The target is a carrier domain-containing protein.

Target sequence: MNNAEKLKELVLDVLLIDDDQYHVDLNRADVSTWDSLGVVALAVGVHETFDHHMTPDEAVAVQSVRDIVSYLESKGLTFEES

Starting minibinder sequence: SFRRYSRNFSPRIVRLMRAIVEDFVRRRRAGEPVSDEDLAKAFAEMLKREGPENPYEIIAAFRELLREALAQ

Modelled complex:
């Protein structure tokens, strides 16, 4: 799976949302399961999936899936549409 | 329920999860200004220290444990 597909699967699994709810601009404010534990679960998932450890401050700064993409791009990963 | 989620976890992980939740609930009931973020950070530190093989299941179980503890 490419990085975008890996991230999508992570987000669906952690936030317990349906495939049709997912989009890259999905925002924490609109997802009830994206609470404080959801923030931890996503940070853990990013570490397990992409081998990059988010600090607590980095994790809390994430408000949308796009913010996770930006974080990973800053670490050298590419997210291409093909 | 937490008991169902935690069946295959190590006894140490279960004990640490319970201790974190019990401390949080006790402090909140005492009127201490303990936030949900404080709880999440304590749990994240435990996960980092212990490095368990199944962190997603442990996170799901922790969410259930917290829900049960707050409901009583």
């Amino acid at each position: 799976m490419n990085n975008a597909e890996k991230l999508k699967e992570l987000v669906l699994d952690v936030l317990l949302i349906d495939d049709d709810q997912y989009h890259v601009d999905l925002n924490r404010a609109d997802v009830s399961t994206w609470d404080s534990l959801g923030v931890v679960a996503l940070a853990v998932g990013v570490h397990e999936t992409f081998d990059h450890h988010m600090t607590p401050d980095e994790a809390v700064a994430v408000q949308s899936v796009r913010d996770i993409v930006s974080y990973l791009e800053s670490k050298g990963l590419t997210f291409e549409e093909s | 329920s937490f008991r169902r989620y935690s069946r295959n976890f190590s006894p140490r992980i279960v004990r640490l999860m319970r201790a974190i939740v019990e401390d949080f609930v006790r402090r909140r009931r005492a009127g201490e200004p303990v936030s949900d973020e404080d709880l999440a950070k304590a749990f994240a530190e435990m996960l980092k220290r212990e490095g368990p093989e199944n962190p997603y299941e442990i996170i799901a179980a922790f969410r259930e444990l917290l829900r049960e503890a707050l409901a009583q």

All structures, and the effect of each edit, are computed predictions rather than measurements.

The first mutant, Arg63→His in helix 4 of the binder, is expected to hurt. Arg63 forms a salt bridge with target Asp35 and rests against target Leu37. The shorter, mostly neutral histidine probably cannot maintain that charge pairing, although the mutant's placement is too uncertain to show its contacts.

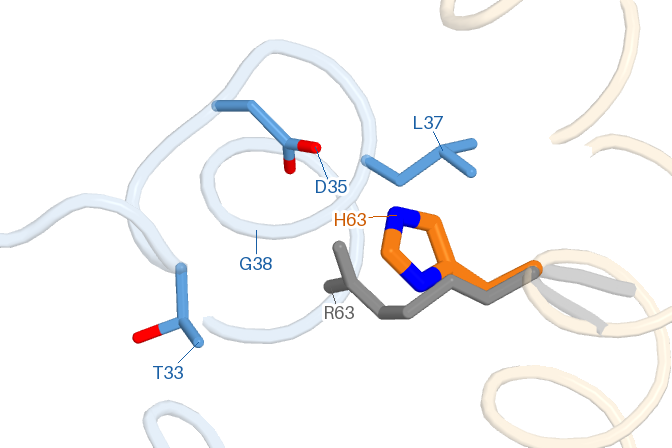
Arg63→His overlaid on the parent pose near target Asp35 and Leu37, with the old side chain gray, the new one orange and target residues blue. Dashes in these pictures mark polar contacts in a single prediction; the discussion ignores those that don't recur across predictions.

In helix 3, Ala40→Phe is predicted to be damaging. The small alanine lies against target Ser36 and Leu37, where an aromatic ring may not fit. No reliable arrangement of the complex emerges, so crowding remains an inference.

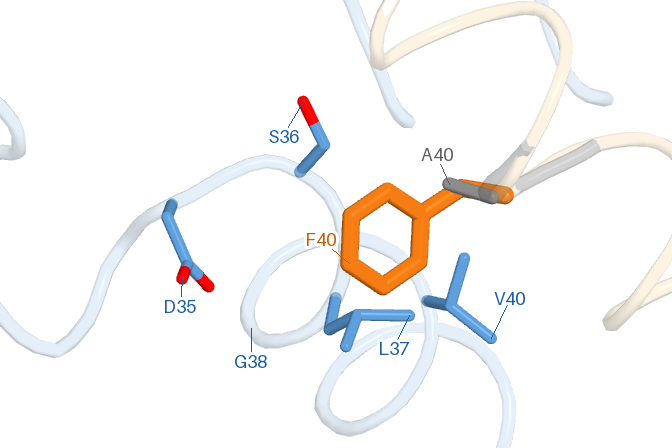
Ala40→Phe overlaid on the parent pose, beside target Ser36, Leu37 and Val40.

The double mutant Glu37→Gln + Ile59→Tyr is expected to hurt. Binder Glu37, in helix 3, only grazes target Ser36, whereas Ile59, in helix 4, meets target Ala41 and Val44. A bulky tyrosine could disturb that nonpolar contact, but the mutant cannot be placed with confidence, and the effects of the two edits cannot be separated.

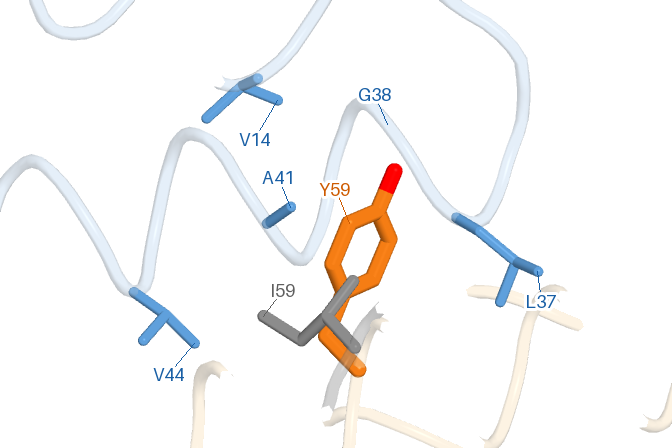
Ile59→Tyr near target Leu37, Ala41 and Val44.

Phe43→Asp + Phe62→Ile, spanning helices 3 and 4, is predicted to be damaging. Binder Phe43 lightly brushes target Leu37 and Val40, and Phe62 leans on the same leucine. Removing both rings and introducing a charge beside nonpolar residues could harm the interface or the binder's own core; without a dependable model of the complex, the cause stays open.

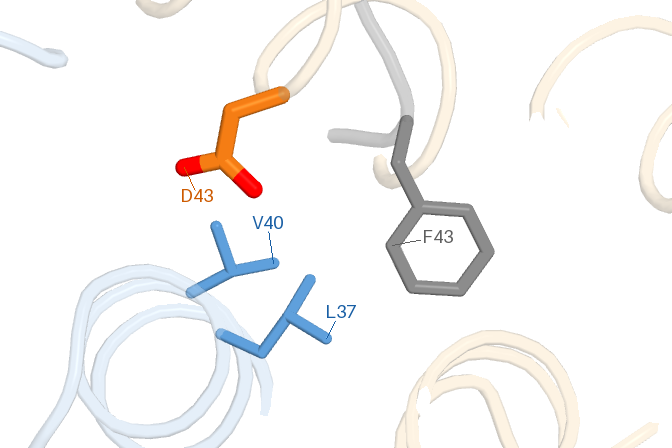
Phe43→Asp overlaid on the parent pose, next to target Leu37 and Val40.

Arg63→Pro is expected to hurt. Like histidine, proline cannot reproduce arginine's salt bridge to target Asp35, and it may also distort helix 4. The new contacts are unresolved, but both replacements point to the value of a long, positive side chain here.

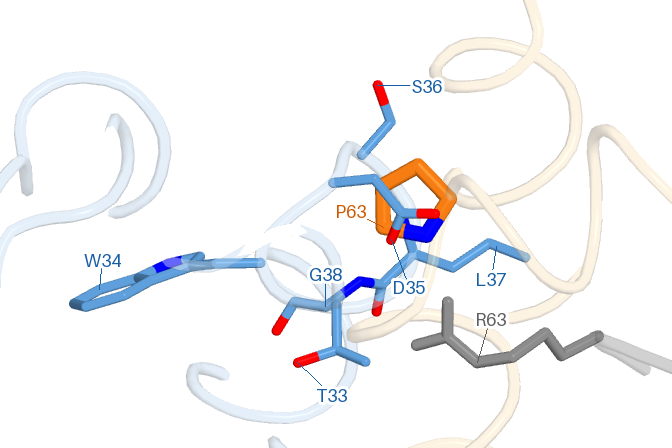
Arg63→Pro overlaid on the parent pose, near target Asp35 and Leu37.

Lys48→Gln, in helix 3 of the still unchanged starting sequence, is predicted to be highly advantageous. Lysine lies against target His53, whereas glutamine hydrogen-bonds to the backbone of target Met54 in the same loop. Elsewhere, binder Glu37 gains a salt bridge to target Arg28, and binder Lys41 pairs with target Asp57 and touches Pro56. Binder Pro55 and Ile59 lose contact with target Glu48 and Val44, respectively. The neutral amide seems to suit the loop backbone and let helix 3 settle along the target. This mutant becomes the parent sequence.

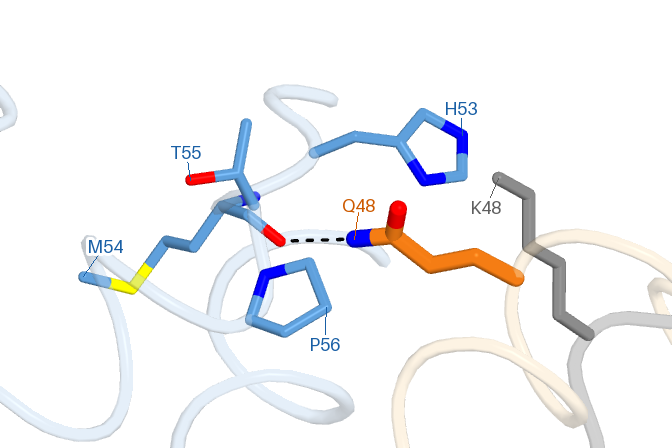
Lys48→Gln beside target His53, Met54, Thr55 and Pro56.

On this background, Ala40→Leu is expected to hurt badly. Leucine keeps alanine's contact with target Ser36 and also reaches Val39, Val40 and Val60. Although other contacts appear too, binder Glu37 loses its salt bridge to target Arg28, and binder Ala44 parts from target Val40. Together with the phenylalanine result, this suggests that bulk at position 40 displaces more useful interactions.

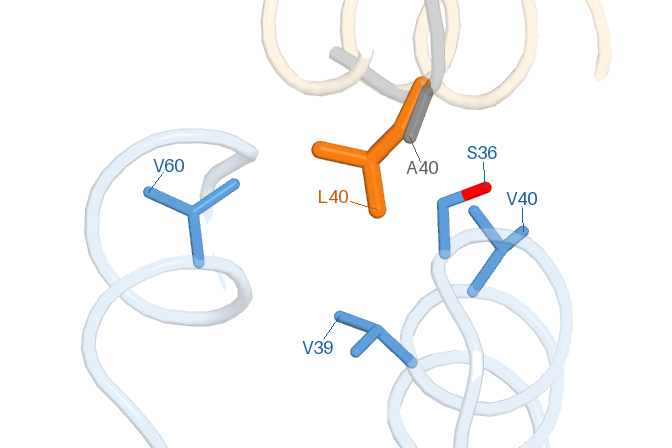
Ala40→Leu among target Ser36, Val39, Val40 and Val60.

The edit Glu37→Asp is expected to help. Aspartate preserves the salt bridge to target Arg28 and adds contact with target Val60. Carrying the same charge on a shorter, less flexible side chain may allow a closer fit. Asp37 joins Gln48 in the parent sequence.

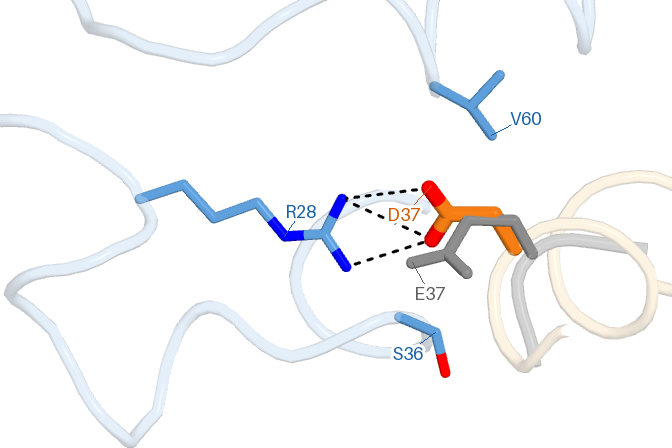
Glu37→Asp with target Arg28, Ser36 and Val60.

In helix 4, Tyr56→Glu + Ile59→Val is predicted to be severely damaging. In the current parent sequence, Tyr56 lies against target Val14, Ala41 and Val44 and hydrogen-bonds to the backbone of Ala41 and Gly45. Glutamate gives up these interactions and sits beside target Glu48, where like charges probably repel. Meanwhile, binder Ile59 spans target Val40, Ala41 and Val44, but the smaller valine reaches only Ala41. Binder Asp37 also trades its contact with target Val60 for a hydrogen bond to Ser36. Either edit, or both, could account for the decline.

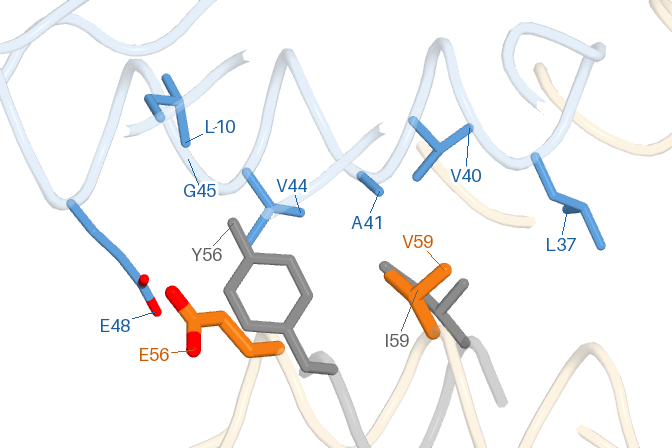
Tyr56→Glu + Ile59→Val facing target Val40, Ala41, Val44, Gly45 and Glu48.

Ala44→Leu + Glu45→Ala, in helix 3, is predicted to be advantageous. Binder Ala44 touches target Val40 and Pro56, while leucine meets Val40 and Ala43, plausibly filling this nonpolar patch more completely. Position 45 only skims target Pro56 before and after. The contacts point toward the leucine, but this mutant does not isolate its effect. Both edits are carried forward.

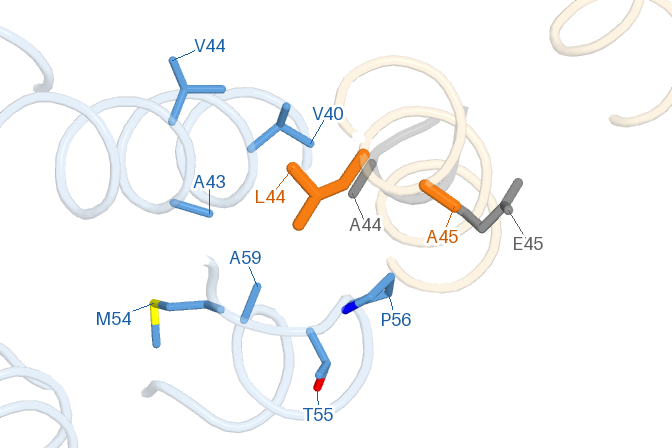
Ala44→Leu + Glu45→Ala near target Val40, Ala43 and Pro56.

Ser6→Ala is predicted to be tolerated, with no clear gain or loss. This helix 1 position makes no lasting contact with the target as either residue, and the parent sequence keeps its serine.

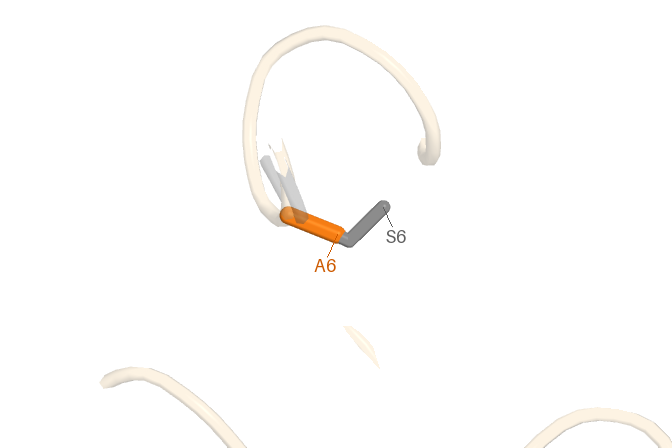
Ser6→Ala, with no target residue close enough to be drawn.

Little change is expected from Asp36→Leu in helix 3. Both residues make only glancing contact with target Ser36, so the leucine appears to find no nonpolar surface to cover. The edit is not retained.

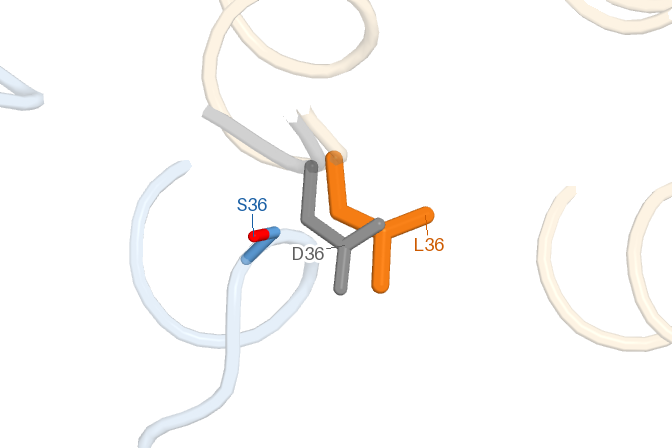
Asp36→Leu beside target Ser36.

The charge reversal Asp36→Lys is predicted to be neutral. The marginal contact with target Ser36 becomes a hydrogen bond from the binder's backbone, which does not involve the lysine's charge and brings no evident benefit. Asp36 stays in the parent sequence.

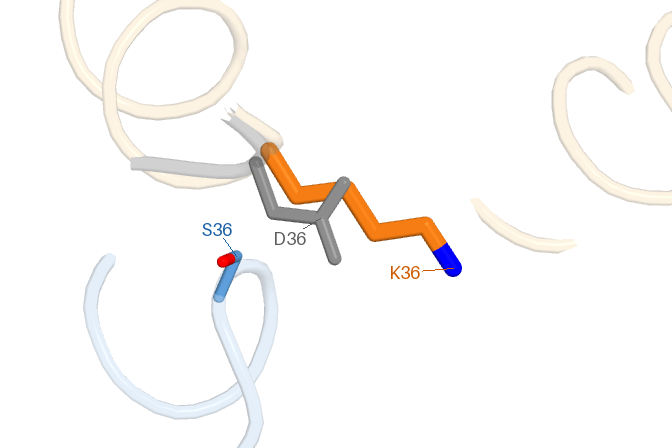
Asp36→Lys beside target Ser36.

Made on its own, Ile59→Tyr is expected to hurt considerably. Tyrosine keeps the contact with target Ala41 but exchanges Val40 and Val44 for Leu37. The disturbance spreads: binder Phe43 loses target Leu37, and binder Tyr56 loses both target Val14 and its hydrogen bond to the Ala41 backbone. The large, polar-tipped ring seems to fit poorly in a space that suits a branched aliphatic side chain.

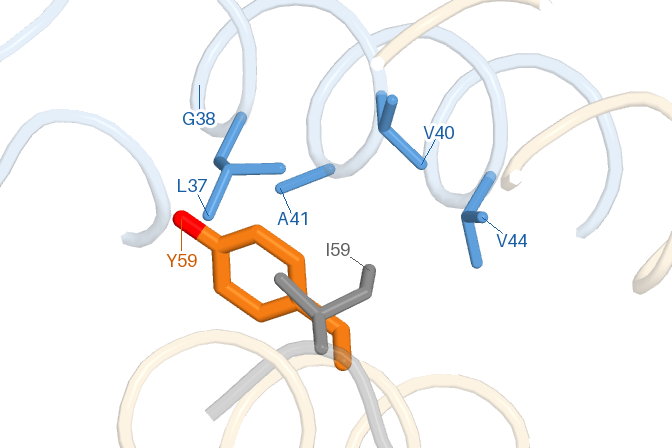
Ile59→Tyr among target Leu37, Val40, Ala41 and Val44.

Asp36→Pro is expected neither to help nor to hurt, and is not carried forward. Proline, like aspartate, scarcely reaches target Ser36. The tolerance of leucine, lysine and proline alike suggests that this binder side chain contributes little to the interface.

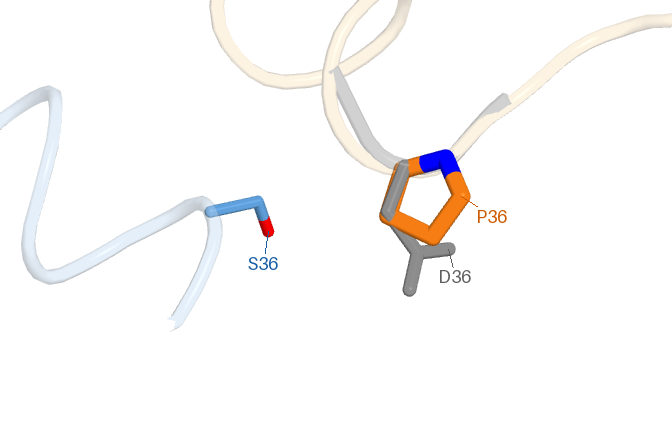
Asp36→Pro beside target Ser36.

Leu44→Ser is predicted to be damaging. The small, polar serine loses leucine's contacts with target Val40 and Ala43 and touches Pro56 instead. Because binder Ala45 is unchanged, this mutant supports a contribution from hydrophobic bulk at position 44 itself.

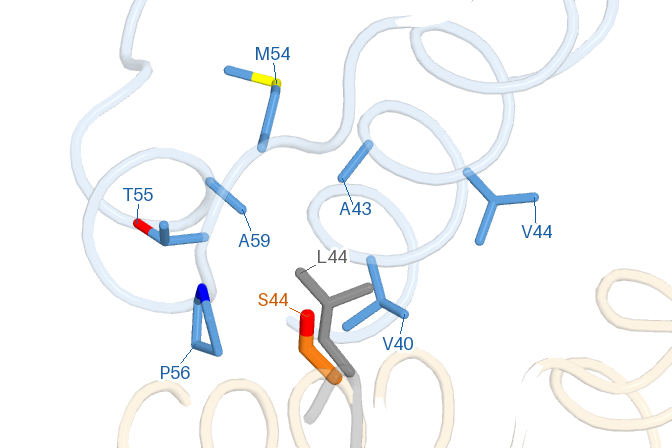
Leu44→Ser near target Val40, Ala43 and Pro56.

The best design overall carries Glu37→Asp + Ala44→Leu + Glu45→Ala + Lys48→Gln. Its interface is modelled with confidence and is predicted to be far better than that of the starting minibinder.

Final sequence: SFRRYSRNFSPRIVRLMRAIVEDFVRRRRAGEPVSDDDLAKAFLAMLQREGPENPYEIIAAFRELLREALAQ

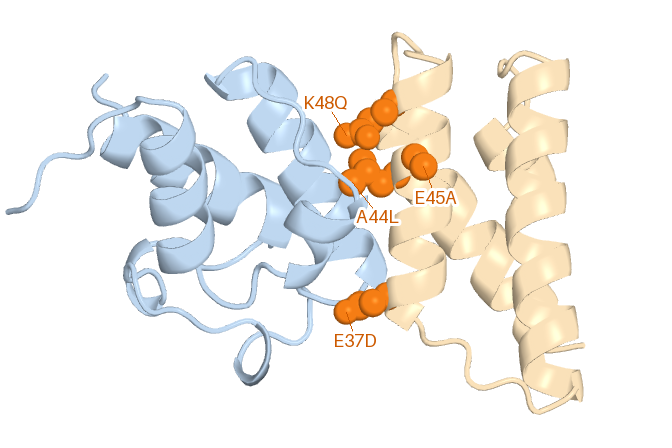
The whole final complex, with the target pale blue, the binder pale orange and the side chains that differ from the start as orange spheres.

Against this target, the predictions favor a binder that covers the nonpolar helical surface formed by target Leu37, Val40, Ala41, Ala43 and Val44. On the binder, that means aliphatic side chains at Leu44 and Ile59, supported by Phe43, Pro55 and Phe62, and a tyrosine at position 56 that combines ring packing with hydrogen bonds to the target backbone. The three aromatic residues are changed only in double mutants, so their individual importance is less certain.

Around this center, the favored polar contacts are a short acid at binder position 37 for target Arg28, lysine at 41 for target Asp57, glutamine at 48 for the backbone of target Met54, and arginine at 63 for target Asp35. Binder positions 6 and 36 accept the replacements tried. The predictions disfavor bulk at position 40, tyrosine at 59, a small polar residue at 44, loss of Arg63 and, more tentatively, an acid at 43 beside the nonpolar surface or at 56 near target Glu48.